# Designing a nanobody against a Pseudomonas tetratricopeptide repeat protein

The target is a tetratricopeptide repeat protein from Pseudomonas, or possibly one domain of it.

Target sequence: MTTKLKIARNHLEHGRLSSALKILKPLSEAGNAEAMFLHSTFSIAKTENDEEFDSRRLTLLKKSADLGFPEAIYELAVCYDTGDLVDQDQEHAAKLFEKACIGGFPHAEFMHGLNLYYGYHGITRDENAGLKLIRRAQEAGVPEAHEFLEKIS

Starting nanobody (VHH): QVQLQESGGGLVQAGDSLRLSCAASGRPISRYAMGWFRQAPGKEREFVAASNGDTNYADSVKGRFTISRNNAKNTVYLQMNSLKPEDTAVYYCVAAHRTIFGYVSSEEAYAYWGQGTQVTVSS

Predicted starting complex, target first:
């Protein structure tokens, strides 16, 4: 299971979409949350129109997020934050960023950290708690966290 | 659906520069990974450059070609410097749904293709 998912990710990194799909489709259909998430990230030309892809992507993100996969929760948060695939709702996005942060996803640590630092989107401002999360995101390799910390130093 | 139209191709001499433009309509280019492929006579289509957050280039053009975009004008550009006869090809503007993996060099990712613009580089 984990080895197959690593292989699928490597295919996606190198643009071998059909090879990735051969691995991901049966795992996604069997209820694997990471496979659902990974399948949500791409479309193969001539197999779907934009509306079909948007619908499938949202469905898979919601299912993967409902199973607690933090990267899917994060991506769904980005959809609400920007109004992509769903109507924009930045307060709902902030709650999802927090949930993905608790699940340990580093980009969500950065986003929730920013919301705490500034008090955005219904999050009560706590500058010290925000900085702590942003430093954790930097240590985990999030480039935007590094850039933020450089700016405020 | 997005529609793509290239312009700026032509006949130039080795060492010259040329800038290709790709005007997009129907949907904002911010929703897509945008790129360029080319096909030389008698050869397979090959990846040239892509923009999807970051930029990526084929080894054969790295350092000479620059992809850029202007979202406000819904336009993508390929600046081609130090052109060589082996750069002679039909150049296609392409669009794929965005991916979190930074770029997509695979032809199978690109659902939308322009008609192509001919670039001919003479010695």
């Amino acid at each position: 299971m984990t080895t197959k998912l690593k292989i699928a990710r490597n295919h996606l990194e190198h643009g071998r979409l059909s090879s990735a799909l051969k691995i991901l489709k049966p795992l996604s259909e069997a209820g694997n949350a990471e496979a659902m998430f990974l399948h949500s990230t791409f479309s193969i030309a001539k197999t779907e129109n934009d509306e079909e892809f948007d619908s499938r992507r949202l469905t898979l993100l919601k299912k993967s997020a409902d199973l607690g996969f933090p990267e899917a929760i994060y991506e769904l948060a980005v959809c609400y934050d920007t109004g992509d695939l769903v109507d924009q709702d930045q307060e709902h996005a902030a709650k999802l960023f927090e949930k993905a942060c608790i699940g340990g996803f580093p980009h969500a640590e950065f986003m929730h950290g920013l919301n705490l630092y500034y008090g955005y989107h219904g999050i009560t401002r706590d500058e010290n708690a925000g900085l702590k999360l942003i430093r954790r995101a930097q240590e985990a390799g999030v480039p935007e966290a590094h850039e933020f910390l450089e700016k405020i130093s | 659906q997005v529609q793509l139209q290239e312009s700026g191709g032509g006949l130039v001499q080795a060492g010259d520069s040329l800038r290709l433009s790709c005007a997009a309509s129907g949907r904002p280019i911010s929703r897509y990974a945008m790129g360029w492929f080319r096909q030389a006579p008698g050869k397979e289509r090959e990846f040239v450059a892509a923009s999807n957050g970051d930029t990526n280039y084929a080894d054969s053009v790295k350092g000479r070609f620059t992809i850029s975009r202007n979202n406000a004008k819904n336009t993508v550009y390929l600046q081609m410097n130090s052109l060589k006869p082996e750069d002679t090809a039909v150049y296609y503007c392409v669009a794929a749904h965005r991916t979190i993996f930074g770029y997509v060099s695979s032809e199978e990712a690109y659902a939308y293709w322009g008609q192509g613009t001919q670039v001919t580089v003479s010695s």

The target site spans helices and loops. It includes a stretch from Leu12 to Ser18, a patch around Phe37, Thr41 and Ala45, and the acidic Asp50, Asp54 and Asp84. The nanobody meets it mainly through its CDR3 loop, helped by CDR1. Numbering is sequential along each chain, rather than following an antibody scheme.

Every structure and binding outcome here is computed, not measured. Each round mutates the parent, the best design so far, and its mutations are carried forward only if predicted binding improves.

## 1. What comes of valine in place of Ile100 and serine in place of Glu108?

The result is a large predicted loss, with no reliable bound structure. In the parent's CDR3, Ile100 rests on target Phe37 and Thr41, while Glu108 hydrogen-bonds to target Leu17, Ser18 and Ala45. Serine may be too short to preserve that network, but the two mutations cannot be judged separately.

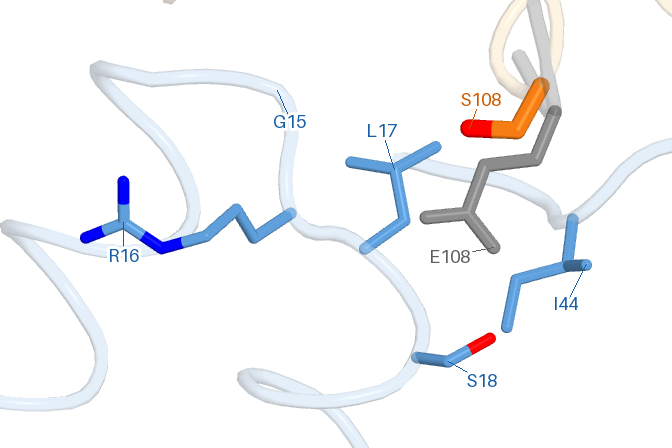
Serine (orange) in place of Glu108 (gray), with target residues including Leu17 and Ser18 in blue. Only one of the repeated predictions is pictured each time, with dashes for its possible hydrogen bonds; some don't hold up in repeat predictions, and the text doesn't count them.

## 2. What about serine in place of Ile100 and asparagine in place of Tyr103?

Predicted binding is improved, and this design becomes the parent. Ser100 trades isoleucine's packing for a hydrogen bond to target Glu75. Tyr103 has no consistent partner, whereas Asn103 forms backbone hydrogen bonds with target Leu12 and Glu13 and lies against Glu13 and His14. A smaller residue may let CDR3 settle closer, though either mutation could be responsible.

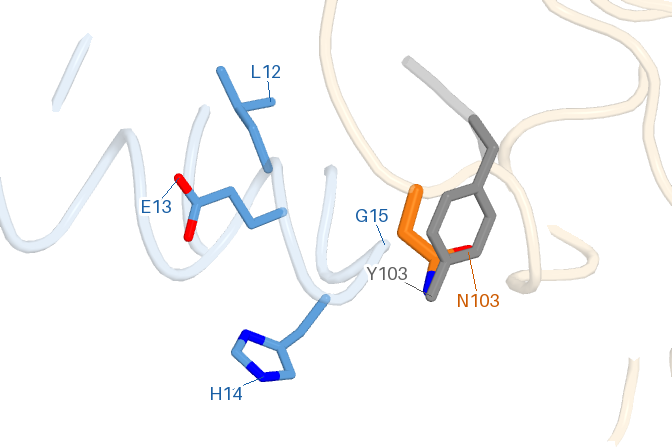
Asparagine in place of Tyr103 beside target Leu12 to Gly15, with the old binder laid onto the new pose.

## 3. How does the design fare with proline in place of Arg98 and phenylalanine in place of Tyr112?

Predicted binding falls sharply, and the nanobody cannot be placed with confidence. Proline removes Arg98's salt bridge to target Asp84 and constrains the CDR3 backbone. Phenylalanine lacks the hydroxyl with which Tyr112 can hydrogen-bond to target Asp50. Either change could matter.

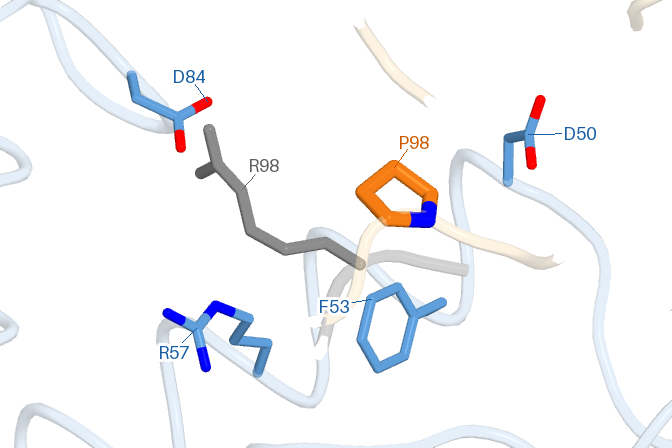
Proline in place of Arg98, with target Asp50, Phe53, Arg57 and Asp84.

## 4. What happens with leucine in place of Arg98?

This brings a predicted gain, and Leu98 joins the parent. Arg98 pairs with target Asp84 but also sits near the positive target Arg57. Leucine instead nestles against target Phe42. Binder His97 and Thr99 gain backbone hydrogen bonds to target Ser43 and Thr41, although Ser100 loses its bond to target Glu75. Relief from charge repulsion and a closer backbone fit probably outweigh the lost salt bridge.

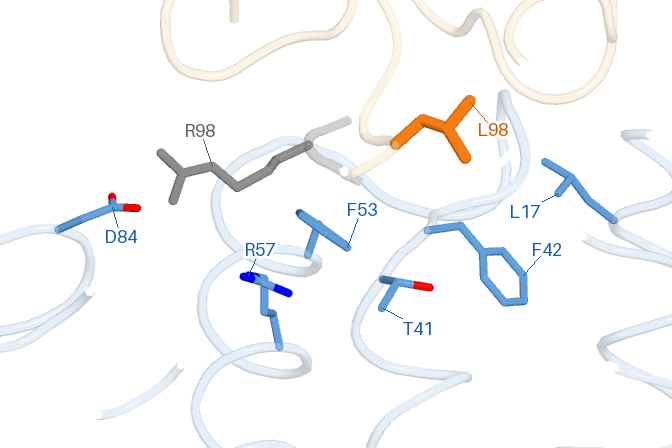
Leucine in place of Arg98, with target residues including Phe42, Arg57 and Asp84.

## 5. What follows from tyrosine in place of Arg27 and valine in place of Ala109?

A large predicted loss follows, without a dependable model of the complex. Arg27, in CDR1, forms salt bridges with target Asp50 and Asp54 that neutral tyrosine cannot make. Ala109, in CDR3, only grazes target Leu17, Ser43 and Ala45, and valine adds bulk there. This round cannot separate the two effects.

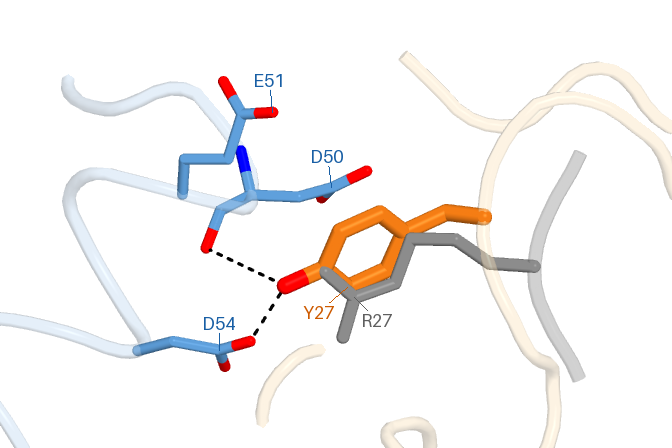
Tyrosine in place of Arg27, with target Asp50, Glu51 and Asp54.

## 6. What does glycine in place of Ala111 do?

Predicted binding is essentially unchanged, so the parent stays. Alanine sits against target Ala45, while glycine just brushes Ala45 and Lys46. Binder Phe101 also regains contact with target Thr41. The methyl group at 111 appears dispensable.

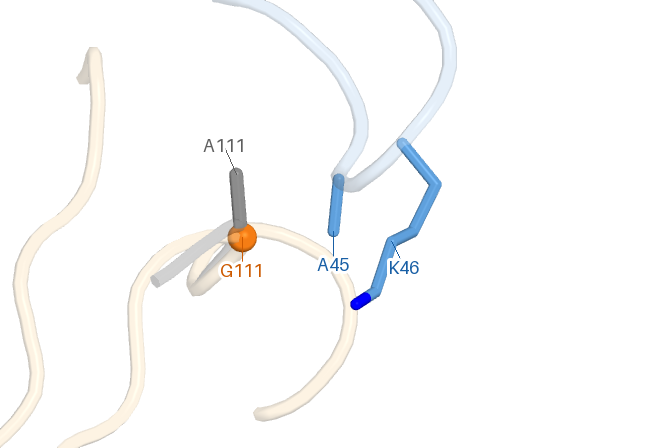
Glycine in place of Ala111, with target Ala45 and Lys46.

## 7. What about methionine in place of Leu98 and aspartate in place of Phe101?

Predicted binding is reduced. Met98 leans on target Leu17 instead of Phe42. Phe101 lies against target Arg9 and Leu12 in the parent, but Asp101 finds no lasting contact. Exchanging a broad nonpolar ring for a short charged group is a plausible cost, though methionine may contribute.

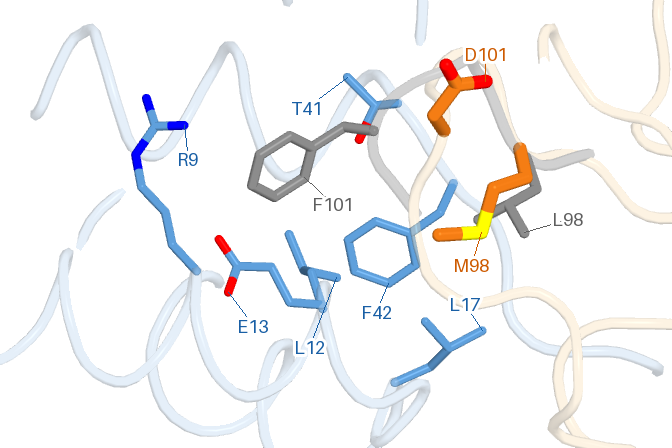
Methionine in place of Leu98 and aspartate in place of Phe101, with target residues including Arg9, Leu12, Leu17 and Phe42.

## 8. What comes of methionine in place of His97 and glutamine in place of Thr99?

The predicted loss is large, and no trustworthy binding arrangement emerges. His97 touches target Ser43, Asp50 and Phe53 and hydrogen-bonds to Asp50, a bond methionine's side chain cannot replace. Thr99 fits against target Thr41. Both residues also bond to the target backbone, so either mutation might unsettle this part of CDR3.

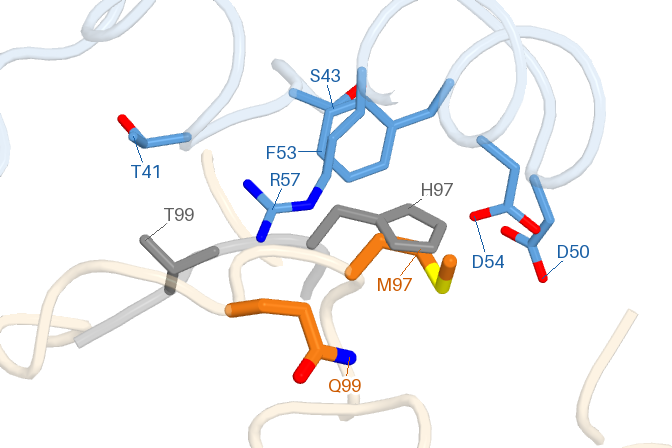
Methionine in place of His97 and glutamine in place of Thr99, with target residues including Thr41, Ser43, Asp50 and Phe53.

## 9. How do glutamate in place of Tyr110 and histidine in place of Tyr112 fare?

Predicted binding is greatly reduced. Where Tyr110 skims target Ala45, Glu110 packs against Ser43 and Ala45 and makes a backbone bond to Ser43. His112 keeps the hydrogen bond to target Asp50 but loses the packing. Elsewhere, binder Asn103 loses contacts with target Leu12 and His14, and binder Ala111 with target Ala45. The new contacts may come at the expense of the loop's overall fit.

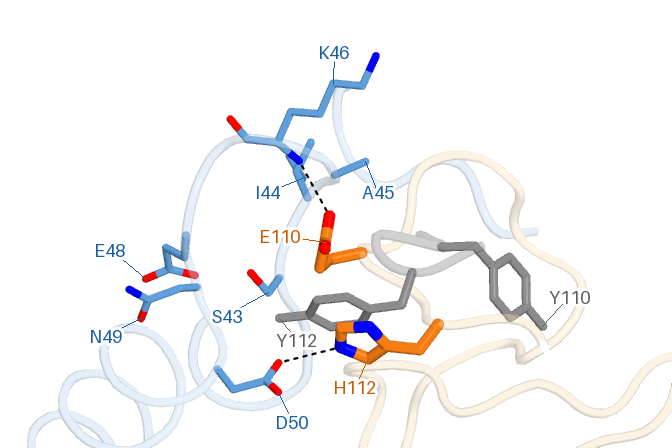
Glutamate in place of Tyr110 and histidine in place of Tyr112, with target residues including Ser43, Ala45 and Asp50.

## 10. What happens with tyrosine in place of Glu108?

This single mutation causes a large predicted loss and leaves the binding position uncertain. Glu108 hydrogen-bonds to the backbone of target Leu17 and Ser18, and to Ser18's side chain. A carboxylate can accept several such bonds at once. Neither tyrosine nor the serine of round 1 offers that geometry, which suggests glutamate is a specific anchor.

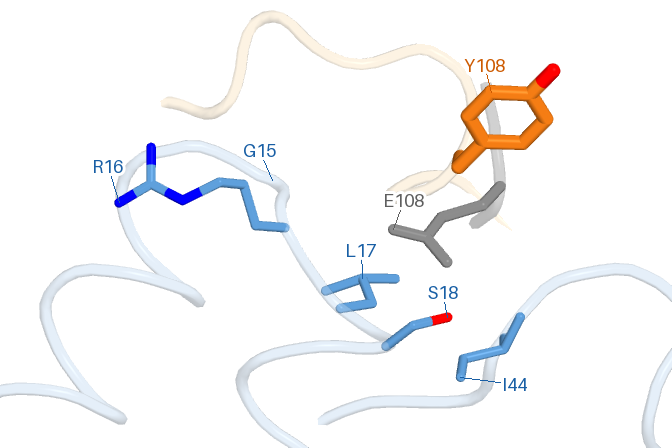
Tyrosine in place of Glu108, with target Gly15 to Ser18 and Ile44.

## 11. What about glutamine in place of Thr99 and leucine in place of Ala111?

Predicted binding drops steeply. Gln99 retains threonine's contacts with target Thr41 and also reaches Arg57. Leu111 exchanges alanine's close fit on target Ala45 for glancing contacts with Ala45, Lys46, Glu48 and Asp50, and binder His97 no longer packs against that aspartate. The larger side chains may displace the loop, but neither is tested alone.

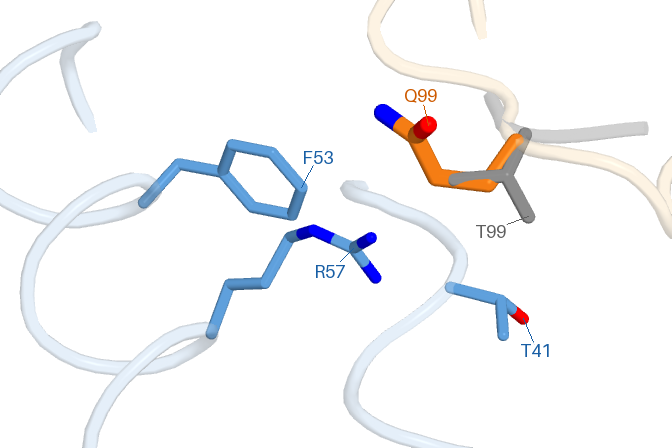
Glutamine in place of Thr99, with target Thr41, Phe53 and Arg57.

## 12. What does valine in place of Ala109 do on its own?

It gives a large predicted loss, with no convincing complex. Alanine's light contacts with target Leu17, Ser43 and Ala45 may mark a tight space with no room for branching. This mutation alone could account for round 5, leaving the effect of tyrosine at 27 open.

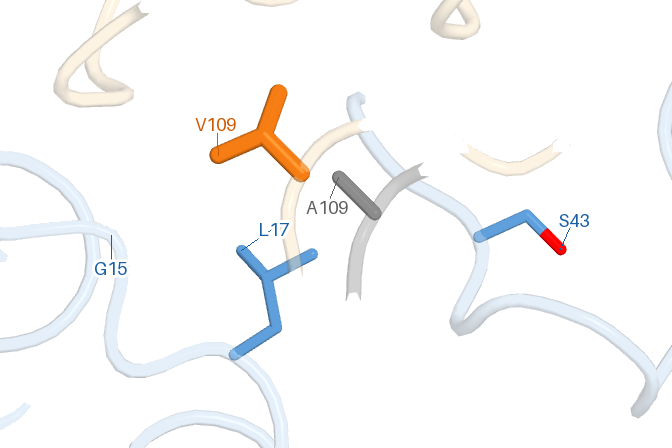
Valine in place of Ala109, with target Gly15, Leu17 and Ser43.

## 13. What follows from tyrosine in place of Ala109?

Predicted binding is greatly reduced, and the model finds no secure placement. Like valine, tyrosine is bulkier than the alanine lying by target Leu17 and Ser43. Together they suggest a size limit next to the Glu108 anchor.

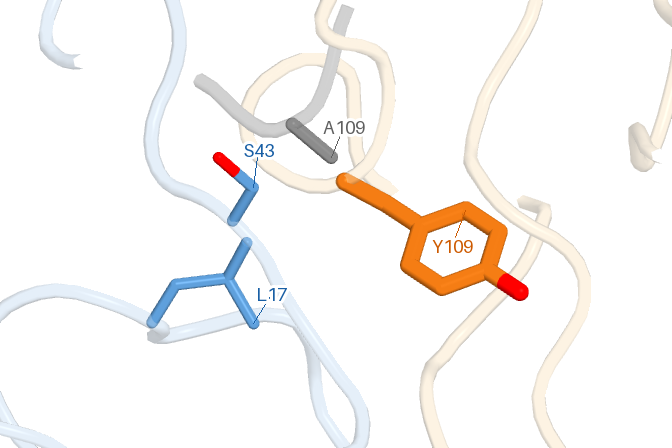
Tyrosine in place of Ala109, with target Leu17 and Ser43.

## 14. How does the design fare with tyrosine in place of Arg27 and phenylalanine in place of Tyr110?

The outcome is a large predicted loss. Tyr27 makes only faint contact with target Asp50 and Asp54, where arginine forms salt bridges. Phe110 skims target Ala45 just as tyrosine does. Binder Thr99 gains a bond to target Arg57 but stops packing against Thr41, and binder Asn103 loses bonds to target Leu12 and Glu13. The missing positive charge is the likelier cause, though it is not isolated.

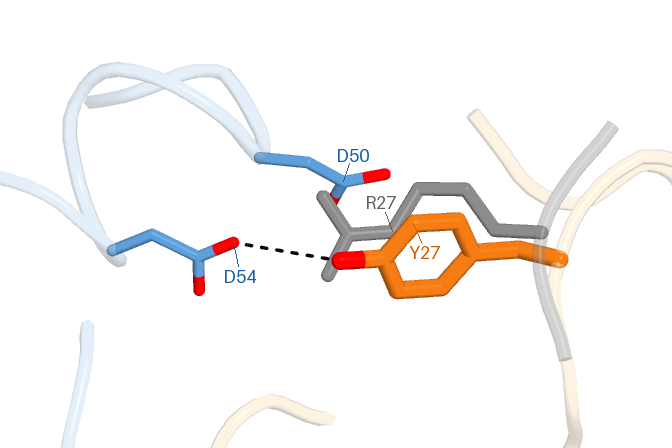
Tyrosine in place of Arg27, with target Asp50 and Asp54.

## 15. What comes of glycine in place of Ala111 and histidine in place of Tyr112?

Predicted binding is improved, and both mutations enter the parent. Gly111 touches target Ala45 more lightly than alanine, while His112 keeps both the hydrogen bond and the packing with target Asp50. In the binder's framework, Gln1 gains contact with target Asn49, and Val2 a backbone bond to Asp50.

Glycine alone makes no difference in round 6, so the gain points to histidine or the pairing. The two smaller residues may let the nanobody's N-terminus approach. This also casts suspicion on Glu110 in round 9.

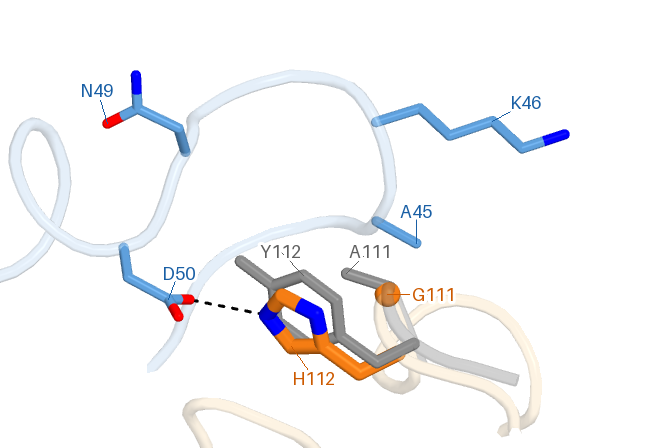
Glycine in place of Ala111 and histidine in place of Tyr112, with target Ala45, Lys46, Asn49 and Asp50.

## 16. What about serine in place of Gly111 and phenylalanine in place of His112?

The pair brings a predicted loss. Ser111 lightly touches target Ile44 and Lys46 as well as Ala45. Phe112 still rests on target Asp50 but cannot hydrogen-bond to it, and binder Asn103 loses contact with target Gly15. Both designs containing Phe112 fare worse, consistent with a need for that bond, though each carries a second mutation.

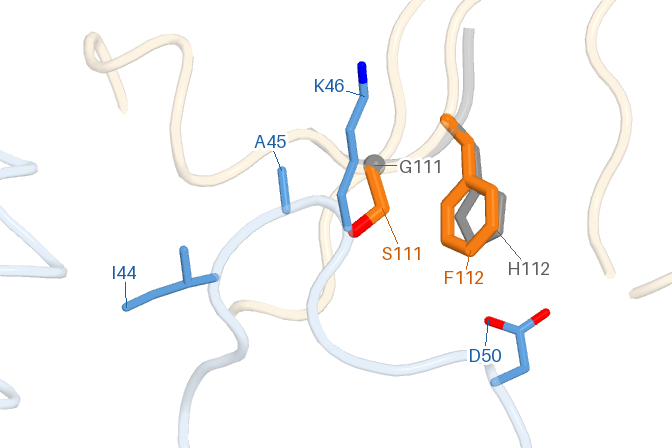
Serine in place of Gly111 and phenylalanine in place of His112, with target Ile44, Ala45, Lys46 and Asp50.

## 17. What happens with aspartate in place of Ser106?

Predicted binding is much reduced. Ser106 sits against target Gly15 and hydrogen-bonds to its backbone, whereas aspartate keeps only marginal contact. Binder Asn103 also loses contacts with target Glu13 and Gly15. Serine probably donates its bond to a backbone carbonyl, which a charged carboxylate cannot do.

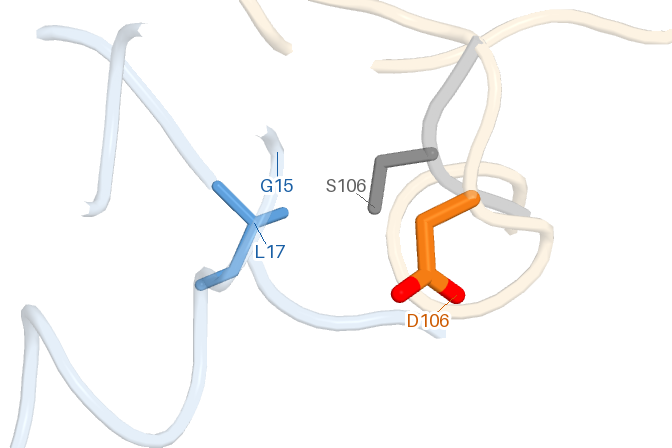
Aspartate in place of Ser106, with target Gly15 and Leu17.

## Which design is best overall?

The round 15 design is best, with a confidently modelled interface and a large predicted gain over the start. It carries Leu98, Ser100, Asn103, Gly111 and His112.

Final sequence: QVQLQESGGGLVQAGDSLRLSCAASGRPISRYAMGWFRQAPGKEREFVAASNGDTNYADSVKGRFTISRNNAKNTVYLQMNSLKPEDTAVYYCVAAHLTSFGNVSSEEAYGHWGQGTQVTVSS

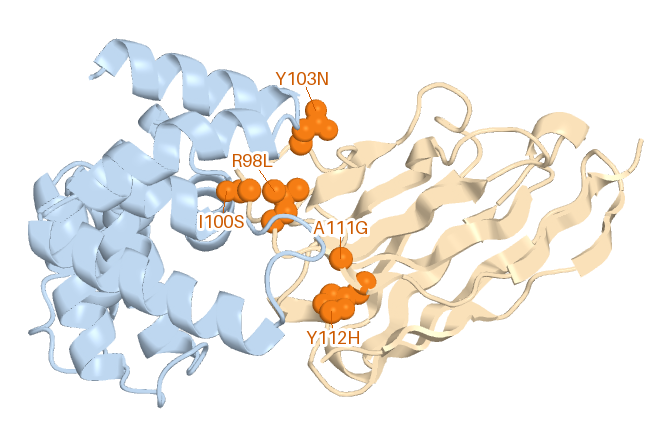
The final complex, with the target pale blue, the binder pale orange and side chains that differ from the start as orange spheres.

## What does this target want from a binder?

The predictions favor positive and hydrogen-bonding side chains around the target's acidic patch. Binder Arg27 and Arg31 form salt bridges with target Asp50, Asp54 and Asp84, while binder Tyr32, His97 and His112 hydrogen-bond to Asp50.

They also favor a CDR3 that follows the target backbone closely. Binder Asn103, Ser106 and Glu108 bond along target Leu12 to Ser18, with single mutations supporting serine at 106 and glutamate at 108. Binder His97 and Thr99 bond to target Ser43 and Thr41. Leucine is preferred over arginine at 98, and small residues at 109 and 111. Phe101, which finishes against target Phe37, appears to supply useful nonpolar packing.

The clearest things to avoid, by these predictions, are bulk at 109, tyrosine at 108 and aspartate at 106. Paired mutations also caution against losing the charge at 27, the ring at 101 or side-chain hydrogen bonding at 97 and 112, and against glutamine at 99 or glutamate at 110.